Tuning a minibinder against 5-carboxymethyl-2-hydroxymuconate Delta-isomerase

This site on 5-carboxymethyl-2-hydroxymuconate Delta-isomerase posed a mixed chemical problem. Loops rich in aspartate and histidine lay beside a helical patch of proline, glycine, alanine and arginine, so a binder had to satisfy charged groups while also covering small nonpolar surfaces. All structures and binding effects below came from computer prediction, not laboratory measurement.

Target sequence: MPHLRIEYSPGLAARLDMDGLCRAAHRAMVETGVFPLAGIRVRAFCADHCIVADDHPDNDFAALILTVGAGRTTETLQQAGAHIWDAVRAYLAEPLASPHFALSLDIRESNPDLSWKDTPIHGRLSKKD

Starting binder, a three-helix design of 63 residues: SVLTQSELWRRADAGMTKEELIARALKLIARVTRAYREGKITRQQFVMLMGRSLRYLADVLAR

Each mutant was built from the best design so far, called the parent, and compared with it. Changes always refer to the binder.

1. Q5E altered helix 1, where Gln5 hydrogen-bonded to the backbone of target Asp54. For this binder, the change was predicted to hinder binding. No reliable bound structure emerged. Glutamate lacks glutamine's hydrogen-bond donor and would bring negative charge near the target's Asp54 and Asp55, either of which could explain the loss.

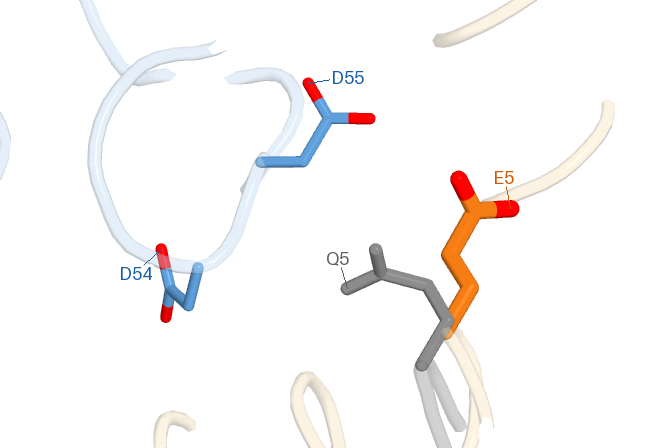
Q5E near target Asp54 and Asp55, with the old side chain in gray, the new one in orange and target residues in blue. These views use one predicted model apiece and draw its polar contacts as dashes; the discussion ignores those that don't recur across predictions.

2. Q5E was paired with L28A in helix 2. Gln5 bonded to the target's Asp54 backbone, and Leu28 rested against its Pro57. With both in place, the target was predicted to be engaged worse than by the parent. The binder's placement was again uncertain. Since Q5E was unfavorable alone, this said little about alanine.

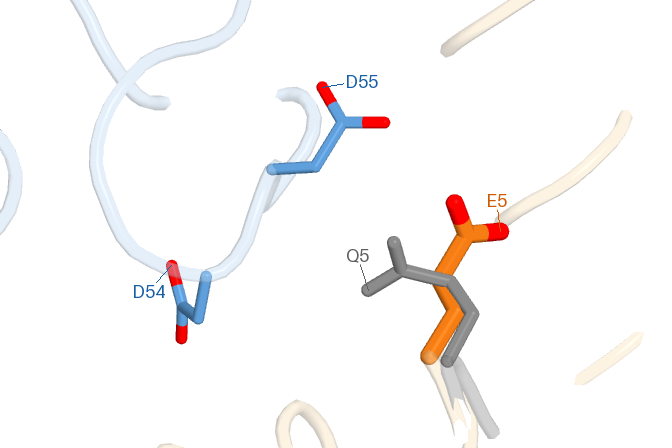
Q5E beside target Asp54 and Asp55.

3. A12H and M48I came together. Ala12 in helix 1 grazed target Asp54 and His56, while Met48 in helix 3 lay against target Pro10. After these changes, the modelled binder held on more loosely than the parent. The complex was too uncertain to interpret. Histidine may have crowded the loop, or branched isoleucine may have fitted less well than flexible methionine.

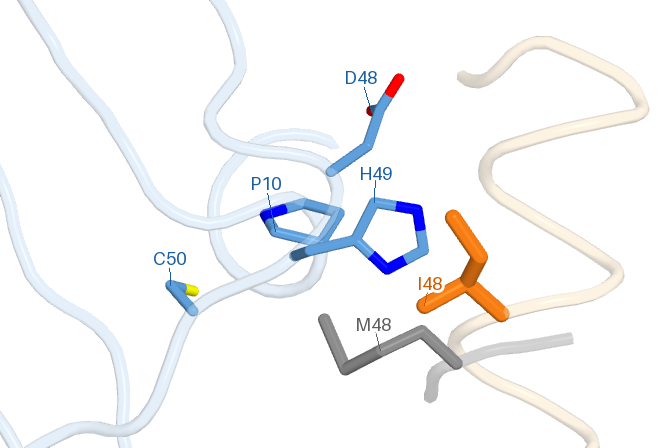
M48I with target Pro10, Asp48, His49 and Cys50.

4. R52K changed a helix 3 arginine that lay against target Asp55 and Pro57 and formed a salt bridge with Asp55. The change was predicted to help binding, and this mutant became the parent. Lys52 kept those interactions and added a hydrogen bond to the backbone of target Cys50, although binder Leu49 lost contact with target Gly11. The compact ammonium group probably suited a spot where it could serve both a carboxylate and a backbone carbonyl.

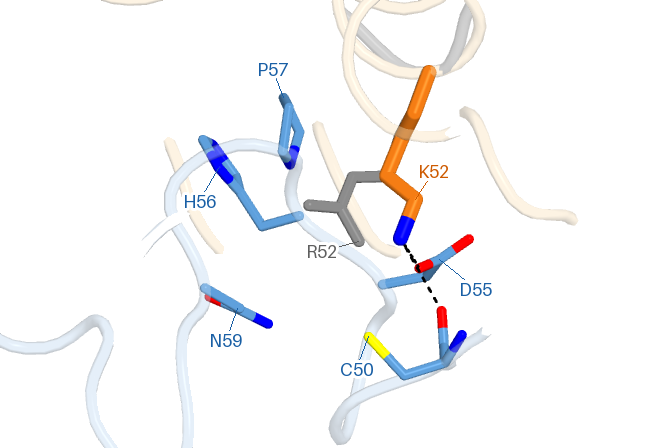
R52K among target Cys50, Asp55, His56, Pro57 and Asn59.

5. L28R replaced the leucine resting on target Pro57. With it in place, computed engagement of the target was worse than the parent's. Yet Arg28 still touched Pro57 and gained a salt bridge to target Asp58, and binder Leu49 recovered target Gly11. These contacts did not explain the decline, a reminder that an added salt bridge need not be a net gain.

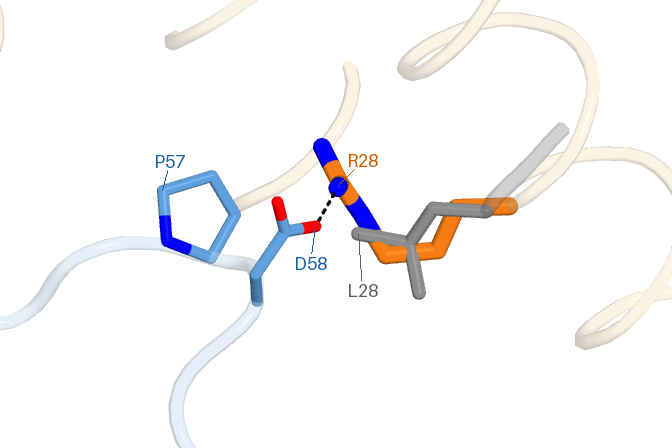
L28R next to target Pro57 and Asp58.

6. Q5W was combined with K40F. Gln5 bonded to the target's Asp54 backbone, and Lys40, in the loop before helix 3, only brushed target Ala13. Afterwards, the binder's predicted hold was looser than the parent's. Trp5 lay against Asp54 and Asp55 without the hydrogen bond, and Phe40 remained peripheral. Binder Leu49 regained target Gly11, but Trp9 lost its bond to the target's Asp55 backbone and Lys52 left target Pro57. The bulky indole may have disturbed its neighbors, though K40F could also have contributed.

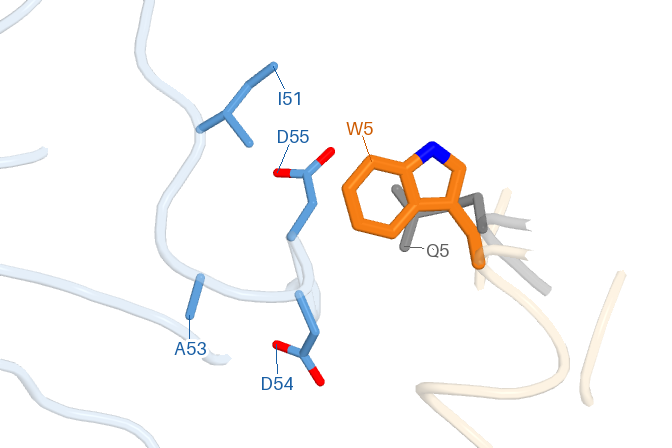
Q5W with target Ile51, Ala53, Asp54 and Asp55.

7. Q44N shortened a helix 3 glutamine that leaned on target Asp48 and hydrogen-bonded to target His49. For this binder, it was expected to hinder binding. Asn44 lost the bond and scarcely reached Asp48. The amide was unchanged, so the missing methylene was the likely problem.

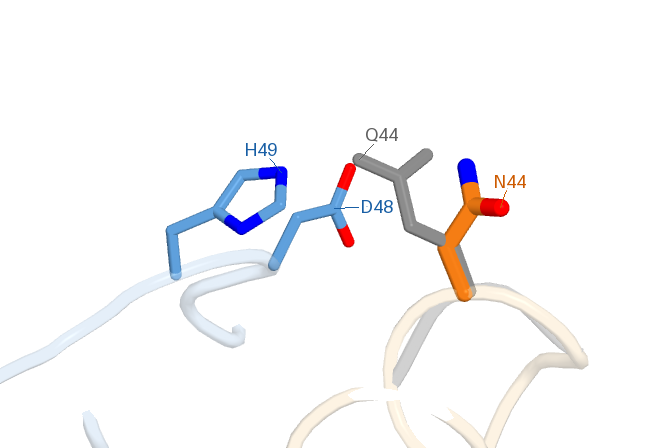
Q44N beside target Asp48 and His49.

8. R31W, Q45H and Y56T were made together. Arg31 in helix 2 lay against the target's Ala14 and like-charged Arg15. In helix 3, Gln45 touched target Pro10 and Cys46 and hydrogen-bonded to Asp48, while Tyr56 covered target His56 and Pro57. With all three in place, the target was predicted to be engaged far worse than by the parent. No dependable complex was obtained. Losing the glutamine amide or the tyrosine ring could have mattered, as could tryptophan's bulk, but the effects were inseparable.

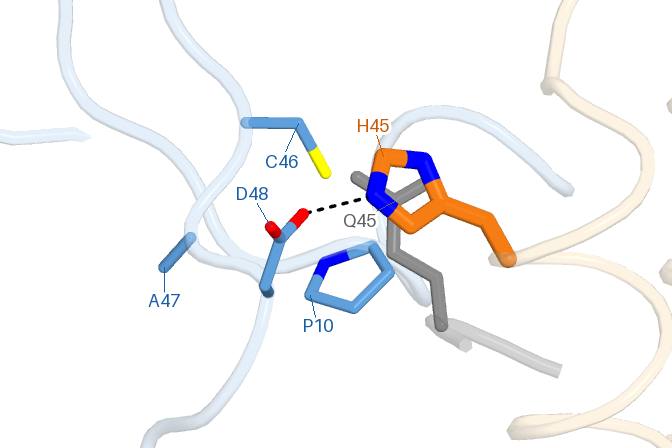
Q45H with target Pro10, Cys46, Ala47 and Asp48.

9. I41V trimmed a loop isoleucine that sat against target Pro10. After this change, the modelled binder held the target more loosely than the parent did. Val41 still touched Pro10, and binder Leu49 regained target Gly11. No contact disappeared, though the smaller side chain may have covered the proline less completely.

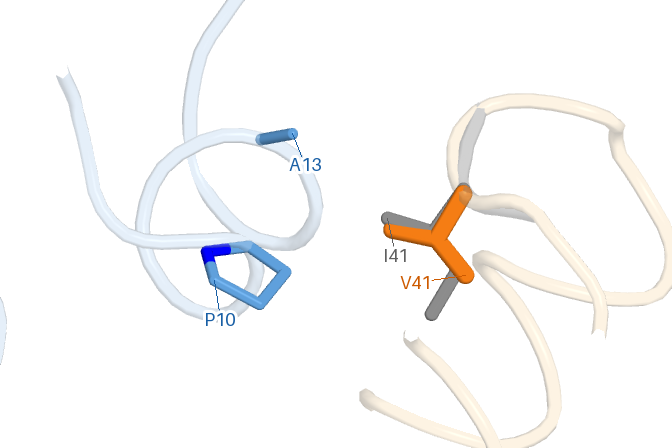
I41V near target Pro10 and Ala13.

10. V47R changed a helix 3 valine that had no consistent contact with the target. It was predicted to help binding, and the mutant became the parent. Arg47 made no lasting contact either, so direct interactions offered no explanation. Extra positive charge facing an acidic site, or an effect on the binder's own fold, were possibilities.

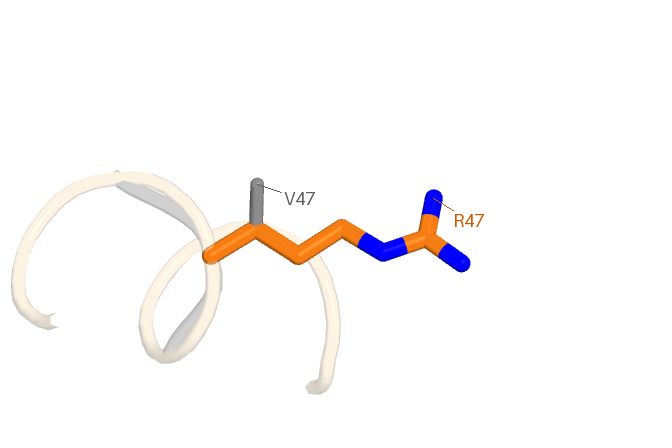
V47R, with no target residue close enough to be drawn.

11. L28R, K40R and S53D were introduced together. Leu28 rested on target Pro57, Lys40 brushed target Ala13, and Ser53 in helix 3 grazed Pro57. With these in place, the target was predicted to be engaged better than by the parent, so all three were carried forward. Arg28 lay against Pro57 and Asp58 and formed a salt bridge with the latter, Arg40 hydrogen-bonded to the backbones of Ala13 and Ala14, and Asp53 stayed marginal. Binder Leu8 also picked up target Asp54, and Met48 picked up target His49. Arg40's new bonds were a plausible source of the gain, particularly as L28R alone had been unfavorable, but no change was isolated here.

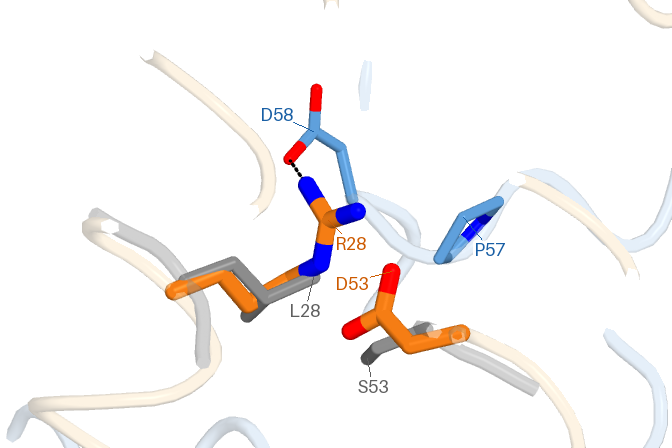
L28R and S53D near target Pro57 and Asp58.

12. R28Q, R40K and Y56L formed the next mutant. Arg28 touched target Pro57 and paired with Asp58, Arg40 bonded to the target's Ala13 and Ala14 backbones, and Tyr56 covered its His56 and Pro57. After these changes, the predicted hold was far looser than the parent's. The binder could not be placed reliably. Removing a charge, a guanidinium donor and an aromatic ring at once probably weakened both ends of the interface.

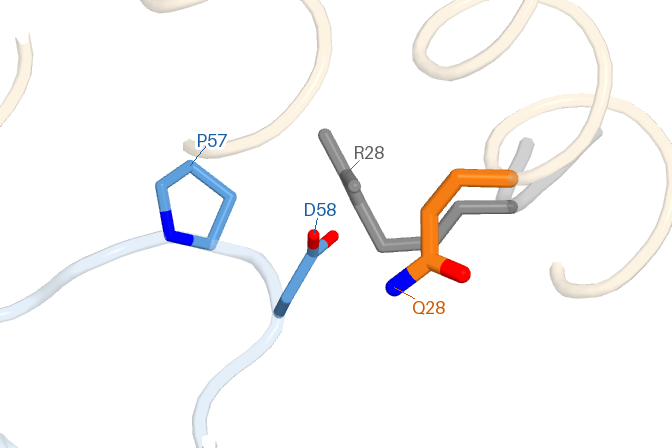
R28Q beside target Pro57 and Asp58.

13. E19A removed a helix 2 glutamate with no regular target contact. For this binder, it was predicted to be about binding-neutral, and the parent was retained. Ala19 also stayed off the interface. Evidently, making the binder less negative did not automatically help.

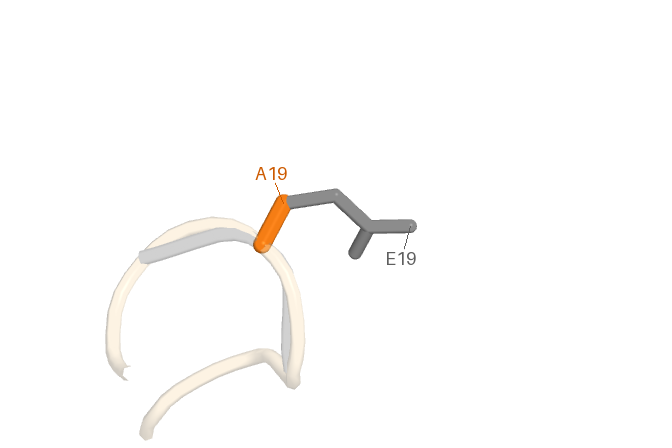
E19A, with no target residue near enough to show.

14. R24Y and R31K both altered helix 2. Arg24 lay against target Asp58 and formed a salt bridge with it, while Arg31 touched target Ala14 and Arg15. With the pair in place, computed engagement was far worse than the parent's. There was no trustworthy structure to inspect. Loss of the Asp58 salt bridge was the obvious suspect, although lysine at 31 was never tested alone.

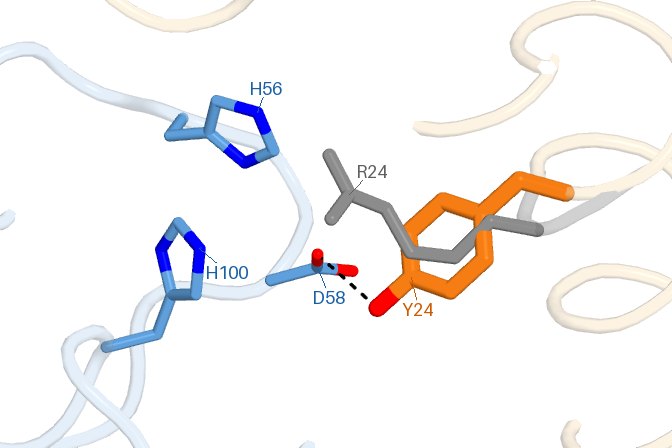
R24Y with target His56, Asp58 and His100.

15. D13K was combined with Q44A. Asp13 in helix 1 hydrogen-bonded to target His56, and Gln44 touched target Asp48 and bonded to His49. After both changes, the binder was expected to hold on far more loosely than the parent. Its position was not confidently predicted. Both original histidine partners were gone, and the damage at 44 would fit the Q44N result, but the charge reversal's share remained unknown.

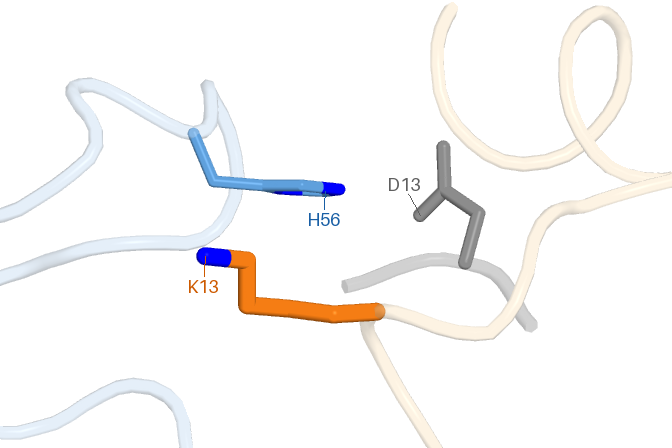
D13K near target His56, with the mutant laid onto the earlier design's pose.

16. I29M and V32E changed helix 2, where Ile29 had no persistent target contact and Val32 just grazed target Ala14. Together they were predicted to help binding, and this mutant became the parent. Met29 stayed off the target and Glu32 remained marginal. Binder Arg28 lost its packing against target Asp58 but kept the salt bridge. These contacts did not account for the improvement, which may have arisen within the binder.

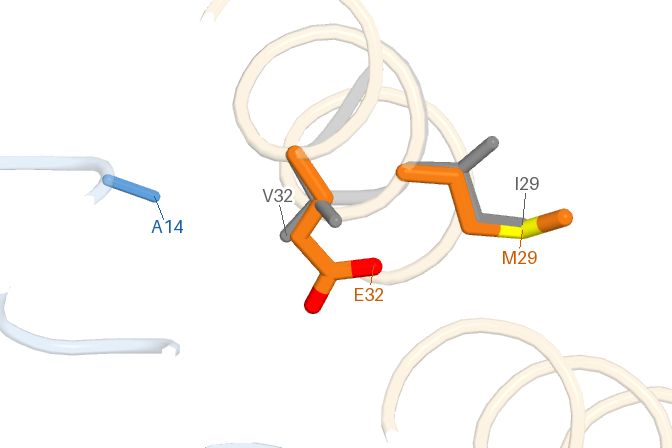
V32E and I29M, with target Ala14.

17. Y56F removed the hydroxyl from the tyrosine covering target His56 and Pro57. With it in place, the target was predicted to be engaged worse than by the parent. Phe56 covered the same residues, so the contacts gave no clear reason. The hydroxyl had bonded to His56 in the starting design and may still have suited this polar environment.

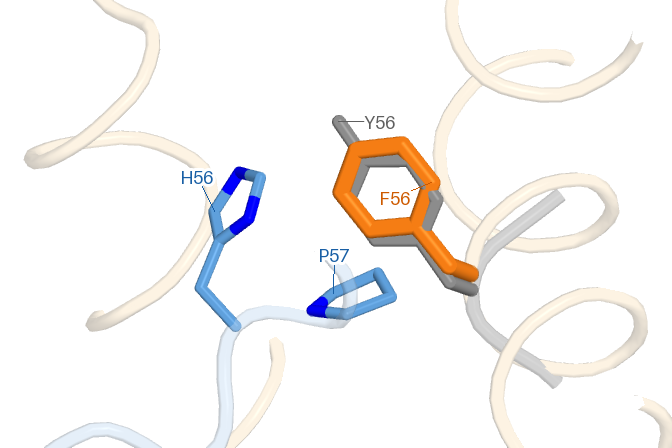
Y56F against target His56 and Pro57.

18. A12N, Q45V and K52E were made together. Ala12 grazed target Asp54 and His56, and Gln45 touched target Pro10 and Cys46 and bonded to Asp48. Lys52 lay against target Asp55 and Pro57, paired with Asp55 and bonded to the Cys50 backbone. Afterwards, the modelled hold was far looser than the parent's. No credible bound arrangement emerged. Glu52 would be expected to repel Asp55, and Val45 could not bond to Asp48, but neither change could be singled out.

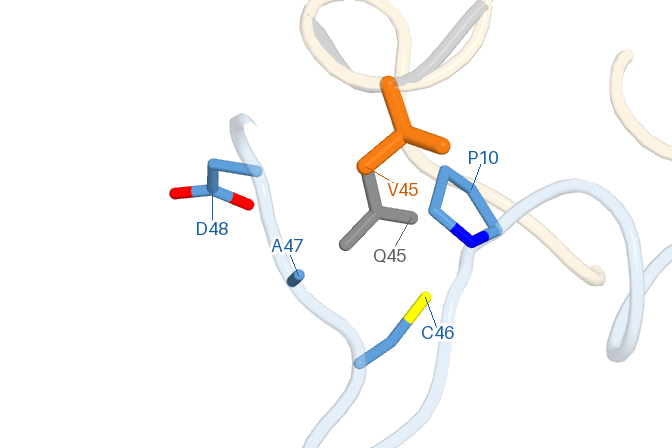
Q45V with target Pro10, Cys46, Ala47 and Asp48, the mutant laid onto the earlier design's pose.

19. R28N shortened the arginine that rested on target Pro57 and formed a salt bridge with Asp58. For this binder, it was predicted to hinder binding severely. Asn28 hydrogen-bonded to Asp58 but lost both the salt bridge and Pro57. Binder Arg24 gained a bond to target His56 and packing against Asp58, apparently without compensating. Since uncharged leucine had served well earlier, the lost cover over Pro57 probably mattered as well as the charge.

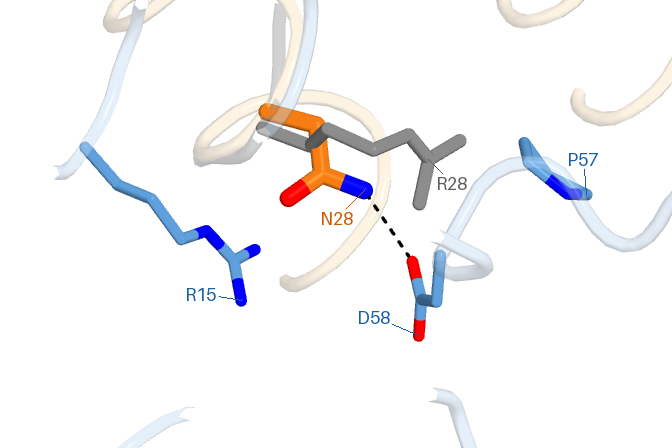
R28N among target Arg15, Pro57 and Asp58.

The best design overall was mutant 16, carrying L28R, I29M, V32E, K40R, V47R, R52K and S53D. It was predicted to bind far better than the starting design, with a confidently modelled interface.

Final binder: SVLTQSELWRRADAGMTKEELIARALKRMARETRAYREGRITRQQFRMLMGKDLRYLADVLAR

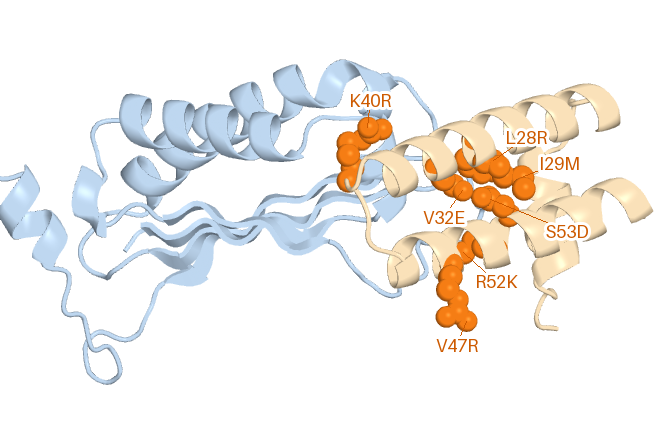
The final complex, with the target in pale blue, the binder in pale orange and side chains that differ from the start as orange spheres.

Along the target's acidic loop, the predictions favored well-placed donors and positive charges: binder Gln5 and Trp9 for the Asp54 and Asp55 backbone, Lys52 for Asp55 and the Cys50 backbone, and Arg24 and Arg28 for Asp58. Arginine at 28 succeeded only alongside other changes. Target His56 and Pro57 were best served by broad cover from Trp9, Tyr56 and a long side chain at 28, with Asp13 bonding to the histidine.

At the other end, the favored design set Ile41, Met48 and Leu49 against target Pro10, reached Asp48 and His49 with Gln45 and Gln44, and used Arg40 to bond to the Ala14 backbone. The predictions argued against glutamate at 5, shorter side chains at 28, 41 or 44, and removing Tyr56's hydroxyl. With less certainty, because those changes came in groups, they also discouraged replacing Asp13, Arg24 or Gln45, or putting an acid at 52.